# Nanobody variants against a Streptomyces LuxR family regulator

A phenylalanine on one helix marks this site on the target, a LuxR family transcriptional regulator from an unclassified Streptomyces. The starting nanobody gathers its CDR1 and CDR2 side chains around that ring, while CDR3 lies across the neighboring surface.

Target sequence: MCEAATEGRLRAPGDPDGIPLLTGRERQTLFLVGTGAGNRLIARRLGISERTVRAHLSNAVRKIGVRSRAEAAVFAFAYLDLVDIPAAAEPR

Starting nanobody: QLQLVESGGGLVQAGGSMRLSCAASRNSNIGIMGWHRQAPGKQRELVAKILGGLILYADSVKGRFTISRDNTKNTVYLQMNSLKVEDTAVYYCAALPRGEVPWYWGQGTQVTVSS

The two are predicted to dock like this:
């Protein structure tokens, strides 16, 4: 059993002090990676291309100090919860 | 649309145990599942969430509660041991399908721990 602290900061990779450096799109992308979504689903949800998703993720991982998509997903799961993601690009 | 159906709540003596279950109405693309609770006069708070092999607990329940998931049934469970009066709350199942923004919520099940 992975016993992370509340909000998941213990044992997760990356630096949560990097979260304020994320742009809105980078934060949205990273959050959705943390839900287990692939780039196609993220692109569809945000109304952008997969190429743009990859760019946002590349920038986000640099800012939070992780080295892979897998680490980014763990970071997002541990540190990003119920974020303010605008629904403007999706119905309802 | 995703529907979540909780079961297993009720009345239990302090020190006792209880297991909650939550079944999702569709089988595909479910990402995060978990449990939140809301005690009278308090804000809803995370109890536990699970995504694949990743699990996160609130500090107040760590060591006493265990979340698990049966992916073949899209069902999440919360085993609650060593229950305290402070655990009394309405417990809500929650799910966040992959690539979706808003959490889906169950209607909640009351758990009452008596001394």
């Amino acid at each position: 059993m992975c016993e992370a602290a509340t909000e998941g900061r213990l044992r997760a990779p990356g630096d949560p002090d990097g979260i304020p450096l994320l742009t809105g799109r980078e934060r949205q992308t990273l959050f959705l990676v943390g839900t287990g979504a692939g780039n196609r689903l993220i692109a569809r949800r945000l109304g952008i291309s997969e190429r743009t998703v990859r760019a946002h993720l590349s920038n986000a991982v640099r800012k939070i100090g992780v080295r892979s998509r897998a680490e980014a997903a763990v970071f997002a799961f541990a540190y990003l919860d119920l974020v303010d993601i605008p629904a403007a690009a999706e119905p309802r | 649309q995703l529907q979540l159906v909780e079961s297993g709540g009720g009345l239990v003596q302090a020190g006792g145990s209880m297991r909650l279950s939550c079944a999702a109405s569709r089988n595909s693309n479910i990402g995060i599942m978990g449990w939140h609770r809301q005690a009278p006069g308090k804000q809803r708070e995370l109890v536990a969430k699970i995504l694949g092999g990743l699990i996160l607990y609130a500090d107040s329940v760590k060591g006493r509660f265990t979340i698990s998931r049966d992916n073949t049934k899209n069902t999440v469970y919360l085993q609650m041991n060593s229950l305290k009066v402070e655990d009394t709350a309405v417990y809500y199942c929650a799910a966040l399908p992959r690539g979706e923004v808003p959490w889906y919520w169950g209607q909640g099940t009351q758990v009452t721990v008596s001394s």

The phenylalanine is target Phe77. Numbering runs sequentially along each chain, without an antibody scheme. Every structure and outcome here reflects a prediction model's reading of the interface, and none was measured.

## 1. P102V

Binder Pro102, in CDR3, has no steady contact with the target. Swapping it for valine is predicted to improve binding, and the swap is kept. Valine finds no steady partner either, but the pose shifts and binder Val101 leaves target Ile85. The contacts do not explain the gain.

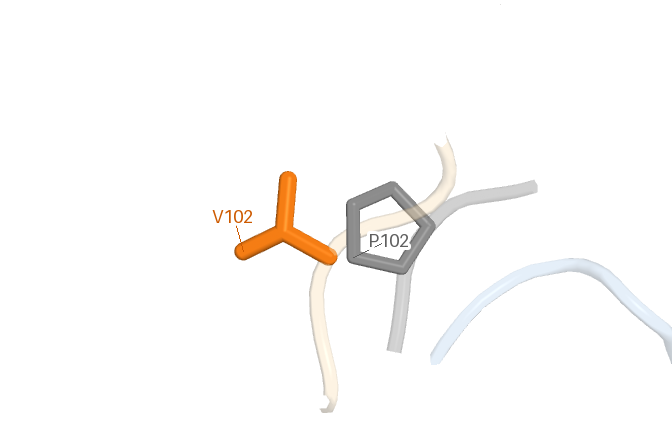
P102V, old side chain gray and new orange, with no target residue (blue in other close-ups) near enough to draw. The close-ups each come from a single predicted structure, whose polar contacts are dashed; the text counts only contacts that most of the models share.

## 2. G99M

In CDR3, binder Gly99 hydrogen-bonds through its backbone to target Thr35. With methionine here, the design ranks worse than the best design so far. It cannot be placed confidently, perhaps because the loop needs glycine's small size or flexibility.

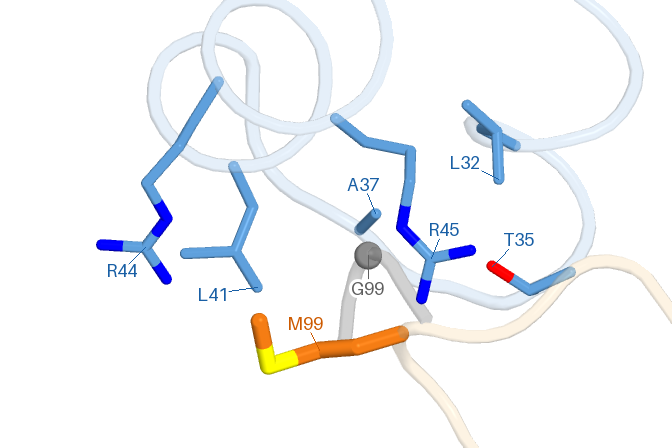
G99M beside target Thr35, Ala37, Leu41 and Arg45.

## 3. K49Y

Binder Lys49, in CDR2, lies against target Phe77 and hydrogen-bonds to its backbone. Tyrosine is expected to hurt greatly. No reliable pose emerges, and a rigid ring may be unable to reproduce lysine's flexible reach to the backbone.

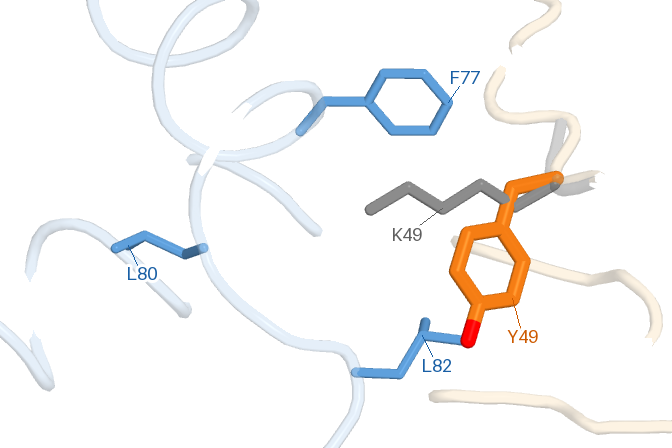
K49Y laid onto the earlier pose, near target Phe77, Leu80 and Leu82.

## 4. K49V

Valine now replaces the same Phe77-bound lysine. This design ranks far worse, so Lys49 stays. The pose is again uncertain. Valine is short and its side chain cannot donate a hydrogen bond, which suggests that hydrophobicity alone is insufficient here.

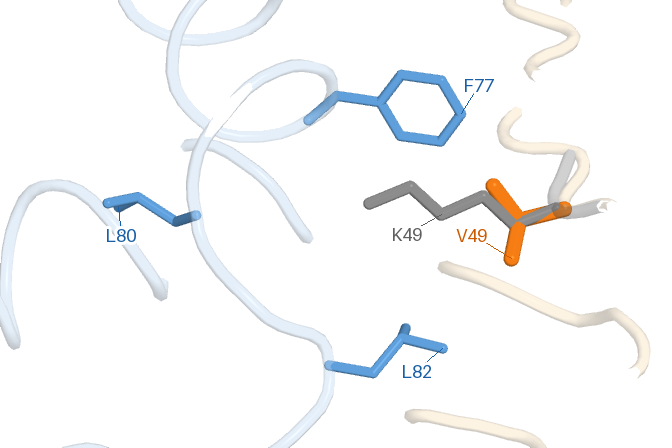
K49V overlaid on the earlier pose, with target Phe77, Leu80 and Leu82.

## 5. V101F

Binder Val101, in CDR3, rests on target Leu32. Phenylalanine is predicted to improve binding greatly and is carried forward. It reaches target Gln28, Phe31, Leu32 and Leu46, while binder Arg98 picks up target Ala37. The ring probably fills a largely hydrophobic hollow that valine only skims.

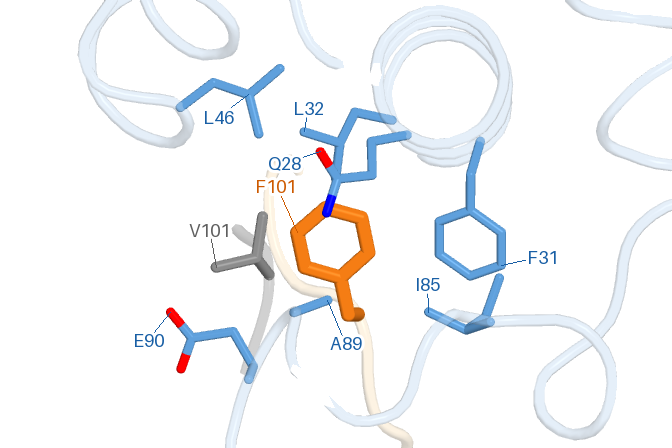
V101F among target Gln28, Phe31, Leu32, Leu46 and Ile85.

## 6. I55V/P97D

Binder Ile55, in CDR2, grazes target Leu10 and Phe77, and Pro97, in CDR3, brushes target Thr35. Together the swaps rank far worse and are dropped. No dependable pose results. Aspartate may disturb the loop or bring an unwelcome charge, but neither swap is tested alone.

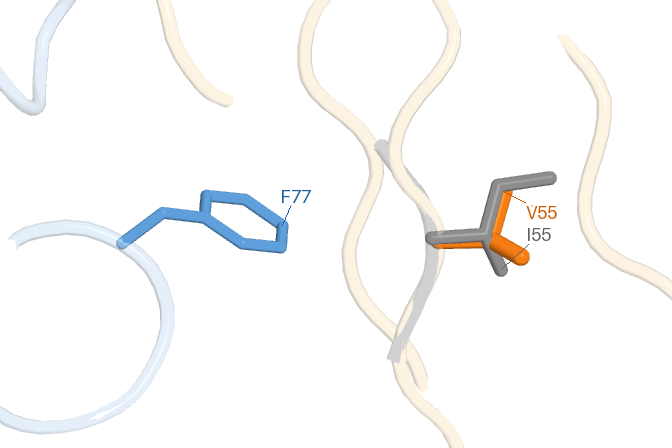
I55V laid onto the earlier pose, beside target Phe77.

## 7. L51I/W103R

Binder Leu51, in CDR2, contacts target Thr35 and Phe77, whereas Trp103, in CDR3, currently has no steady partner. The pair of swaps is expected to help and joins the best design so far. Ile51 keeps leucine's contacts. Arg103 forms salt bridges with target Asp81 and Glu90 and leans on Leu82, and binder Phe101 gains target Ala88. Charge pairing is a plausible reason, though isoleucine may contribute.

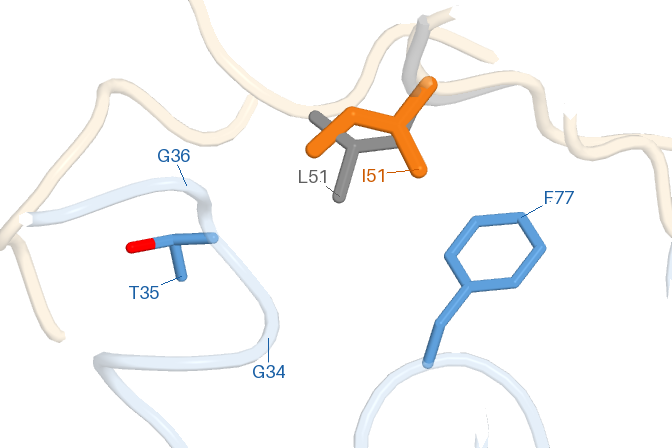
L51I with target Gly34, Thr35, Gly36 and Phe77.

## 8. I51R/L54S/F101T

Binder Ile51 touches target Thr35 and Phe77, its CDR2 neighbor Leu54 covers target Val74 and Phe77, and Phe101 fills the hollow. These polar replacements are predicted to impair binding severely and are discarded. In a shifted pose, Arg51 hydrogen-bonds to the backbone of target Gly34, and both it and Ser54 meet Phe77. Thr101 retains only target Phe31 and Leu32. Lost hydrophobic packing probably outweighs the new bond.

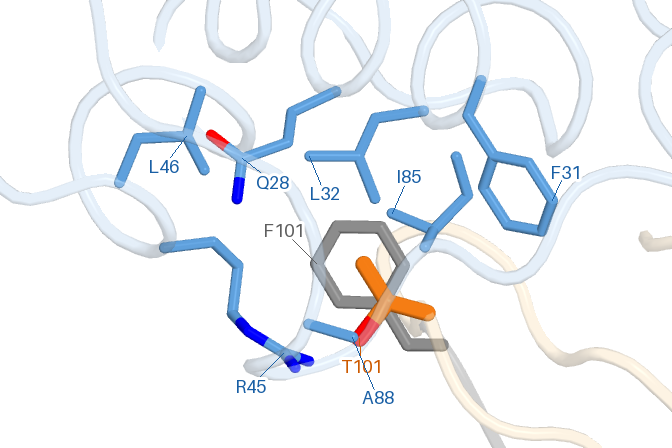
F101T amid target Phe31, Leu32, Leu46, Ile85 and Ala88.

## 9. I32W/I51L/R103H

Binder Ile32, in CDR1, and Ile51 both sit against target Thr35 and Phe77, while Arg103 pairs with target Asp81 and Glu90. The combination ranks far worse and is set aside. Trp32 and Leu51 hold Phe77 but lose Thr35, His103 has no stable contact, and binder Phe101 loses target Ala88. Both the missing salt bridges and tryptophan's bulk could matter.

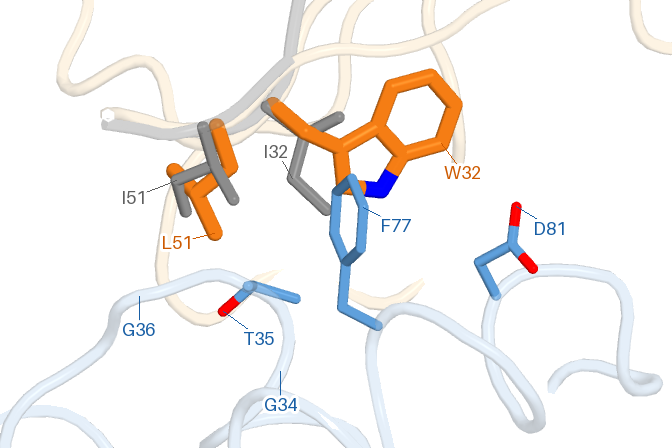
I51L and I32W near target Thr35, Phe77 and Asp81.

## 10. L54I/L96I/P97L

Binder Leu54 lies on target Val74 and Phe77. In CDR3, Leu96 meets target Phe31 and Thr35, and Pro97 grazes Thr35. The design ranks better, becoming the best design so far. Ile54 keeps only Phe77, and Ile96 and Leu97 lightly brush their predecessors' partners, so the contacts leave the gain unexplained.

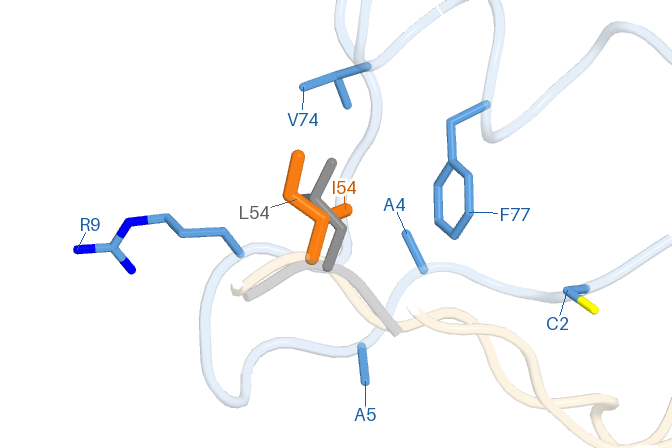
L54I with target Arg9, Val74 and Phe77 among its neighbors.

## 11. F101T

Binder Phe101 now spans target Gln28, Phe31, Leu32, Leu46, Leu82, Ile85 and Ala88. Threonine alone is expected to hurt badly, so the ring stays. Thr101 reaches just Phe31 and Leu32, presumably leaving much of the hollow empty.

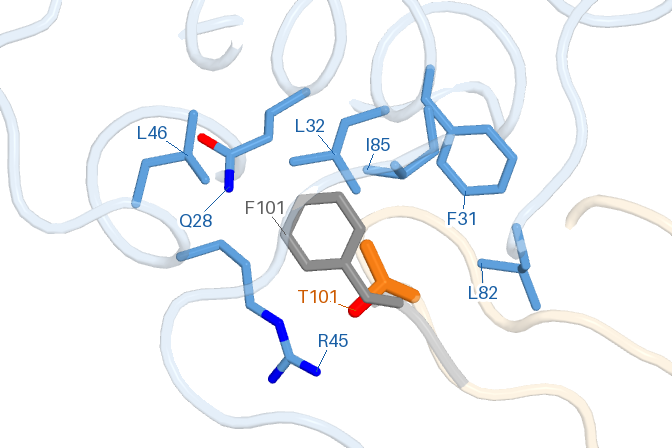
F101T surrounded by target Phe31, Leu32, Leu46, Leu82 and Ile85.

## 12. G99L

Leucine replaces binder Gly99, whose backbone bonds to target Thr35. The swap is predicted to impair binding sharply. Yet Leu99 keeps that bond, adds one to target Arg45, and contacts Ala37, Leu41, Ile42 and Arg45. Binder Ile32 loses Thr35, hinting that making room for leucine disturbs the fit elsewhere.

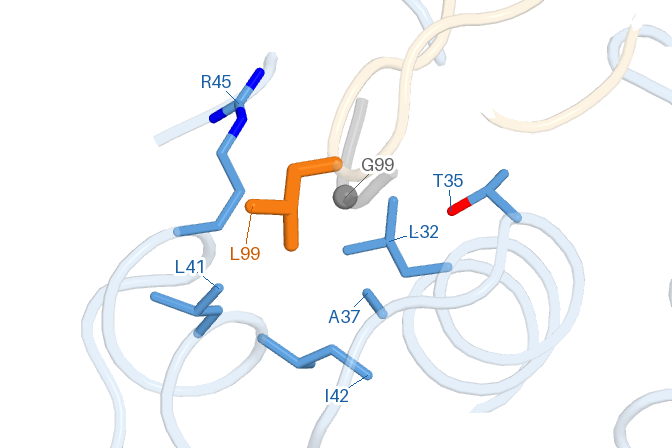
G99L beside target Thr35, Ala37, Leu41, Ile42 and Arg45.

## 13. G99Y

The same Thr35-bonded glycine becomes tyrosine. This design ranks far worse, and Gly99 remains. The Tyr99 backbone bonds to target Arg45 instead, binder Arg98 takes up a backbone bond to Thr35, and binder Ile96 settles on target Phe31. The loop seems to rearrange around the bulk, at a cost.

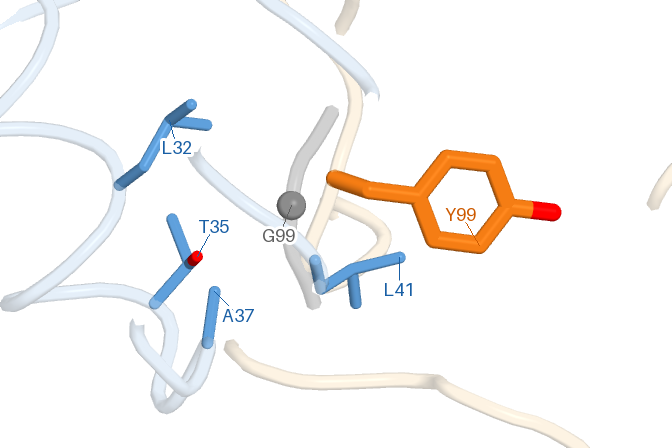
G99Y near target Leu32, Thr35, Ala37 and Leu41.

## 14. I51R/I54N/F101T

Binder Ile51 and Ile54 flank target Phe77, with Ile51 also on Thr35, and Phe101 occupies the hollow. Swapping them is expected to hurt greatly, and none of the swaps is kept. Arg51 adds a bond to the backbone of target Gly34, Asn54 adds target Leu10, and Thr101 holds only Phe31 and Leu32. Judging from design 11, losing the ring could suffice to explain this.

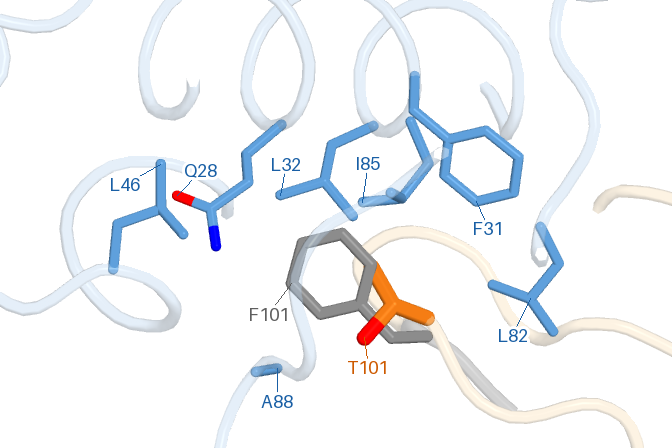
F101T with target Gln28, Phe31, Leu32, Leu82 and Ala88.

## 15. I51L/F101T/V102P

Binder Ile51 contacts target Thr35 and Phe77, Phe101 sits in the hollow, and Val102 skims target Leu82. Against the best design so far, this combination ranks far worse. The pose shifts, with Leu51 keeping the same partners, Thr101 touching only target Phe31 and Pro102 grazing target Arg45. The missing ring probably matters, and proline may add to the cost.

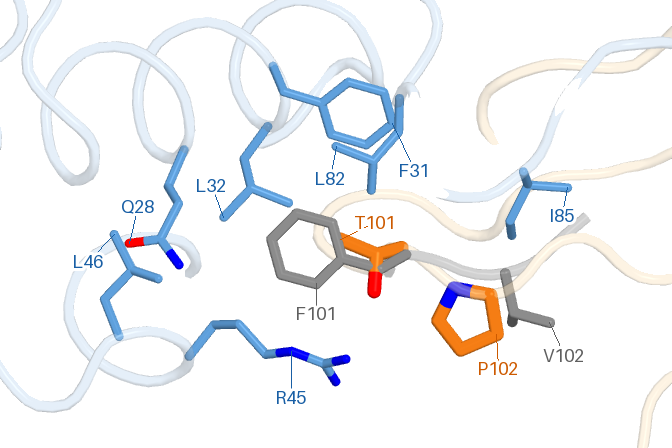
F101T and V102P near target Phe31, Leu32, Arg45 and Leu82.

## 16. G31L/K49W/F101S

Binder Gly31, in CDR1, brushes target Thr35, Lys49 bonds to the Phe77 backbone, and Phe101 fills the hollow. The swaps are predicted to impair binding heavily and are dropped. No trustworthy pose is found, plausibly because the lysine and the ring are lost together.

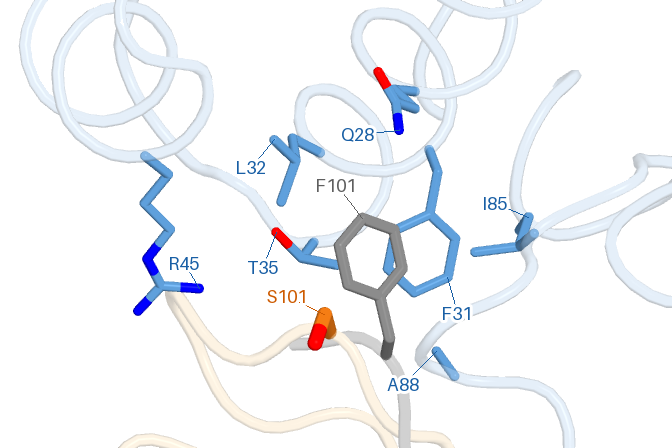
F101S among target Gln28, Phe31, Leu32 and Ile85.

## 17. I96N

Binder Ile96 makes only light contact with target Phe31 and Thr35. Asparagine ranks worse, leaving isoleucine in place. Asn96 just grazes Phe31, and its polar amide may suit this aromatic neighbor poorly.

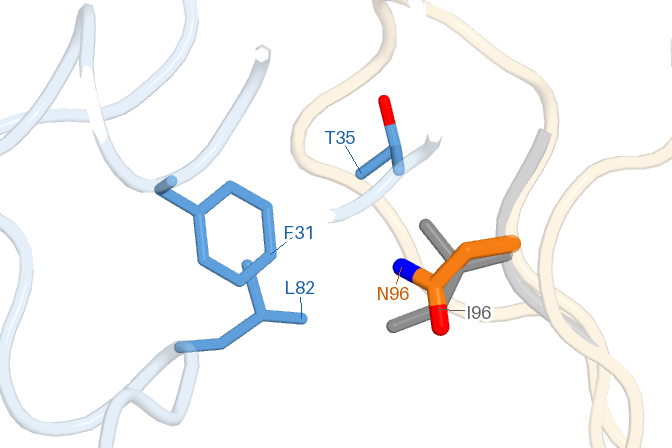
I96N beside target Phe31, Thr35 and Leu82.

## 18. F101N

Asparagine replaces binder Phe101, which bridges the hollow from target Phe31 and Leu32 to Leu82 and Ile85. The swap is expected to hurt severely and is not kept. Asn101 contacts only Phe31, and is likely too small and polar for this space.

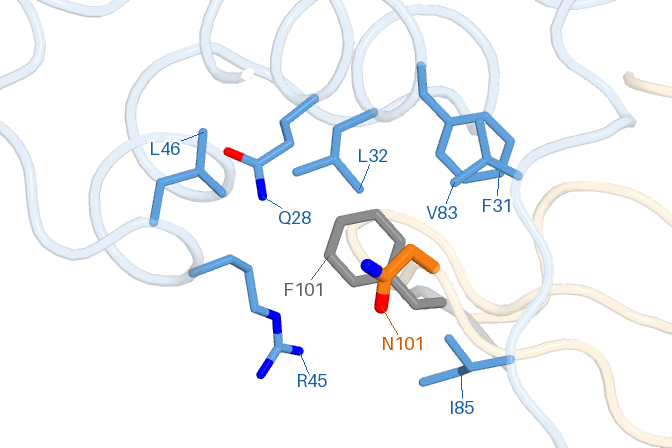
F101N amid target Gln28, Phe31, Leu32, Leu46 and Ile85.

## What the target wants

Design 10 is the overall best. It carries L51I/L54I/L96I/P97L/V101F/P102V/W103R, ranks far better than the start and has a confidently predicted interface.

Final nanobody: QLQLVESGGGLVQAGGSMRLSCAASRNSNIGIMGWHRQAPGKQRELVAKIIGGIILYADSVKGRFTISRDNTKNTVYLQMNSLKVEDTAVYYCAAILRGEFVRYWGQGTQVTVSS

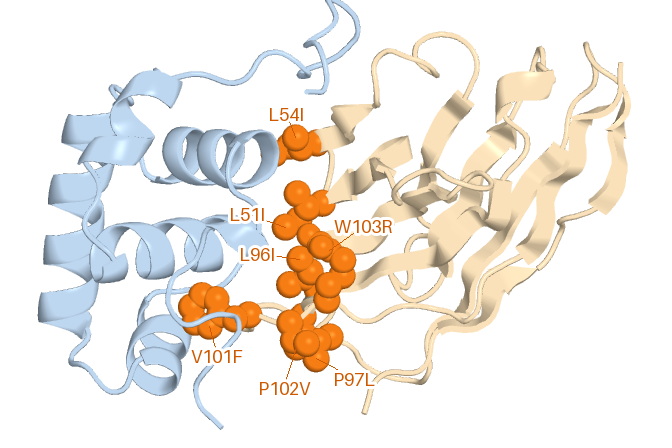
The final complex, target pale blue and binder pale orange, with side chains that differ from the start as orange spheres.

The predictions favor a large hydrophobic ring at binder position 101, in the hollow lined by target Phe31, Leu32, Leu46 and Ile85. Around target Phe77, they favor binder Lys49 for its bond to the backbone, with aliphatic side chains at 32, 51 and 54. Binder position 99 does best as glycine, bonded to target Thr35, while isoleucine outranks asparagine at 96 and valine outranks proline at 102. Binder Arg103 opposite target Asp81 looks useful, though it is never tested alone.

The predictions disfavor small polar residues at 101, replacement of Lys49, and bulk at 99, even when that bulk adds contacts.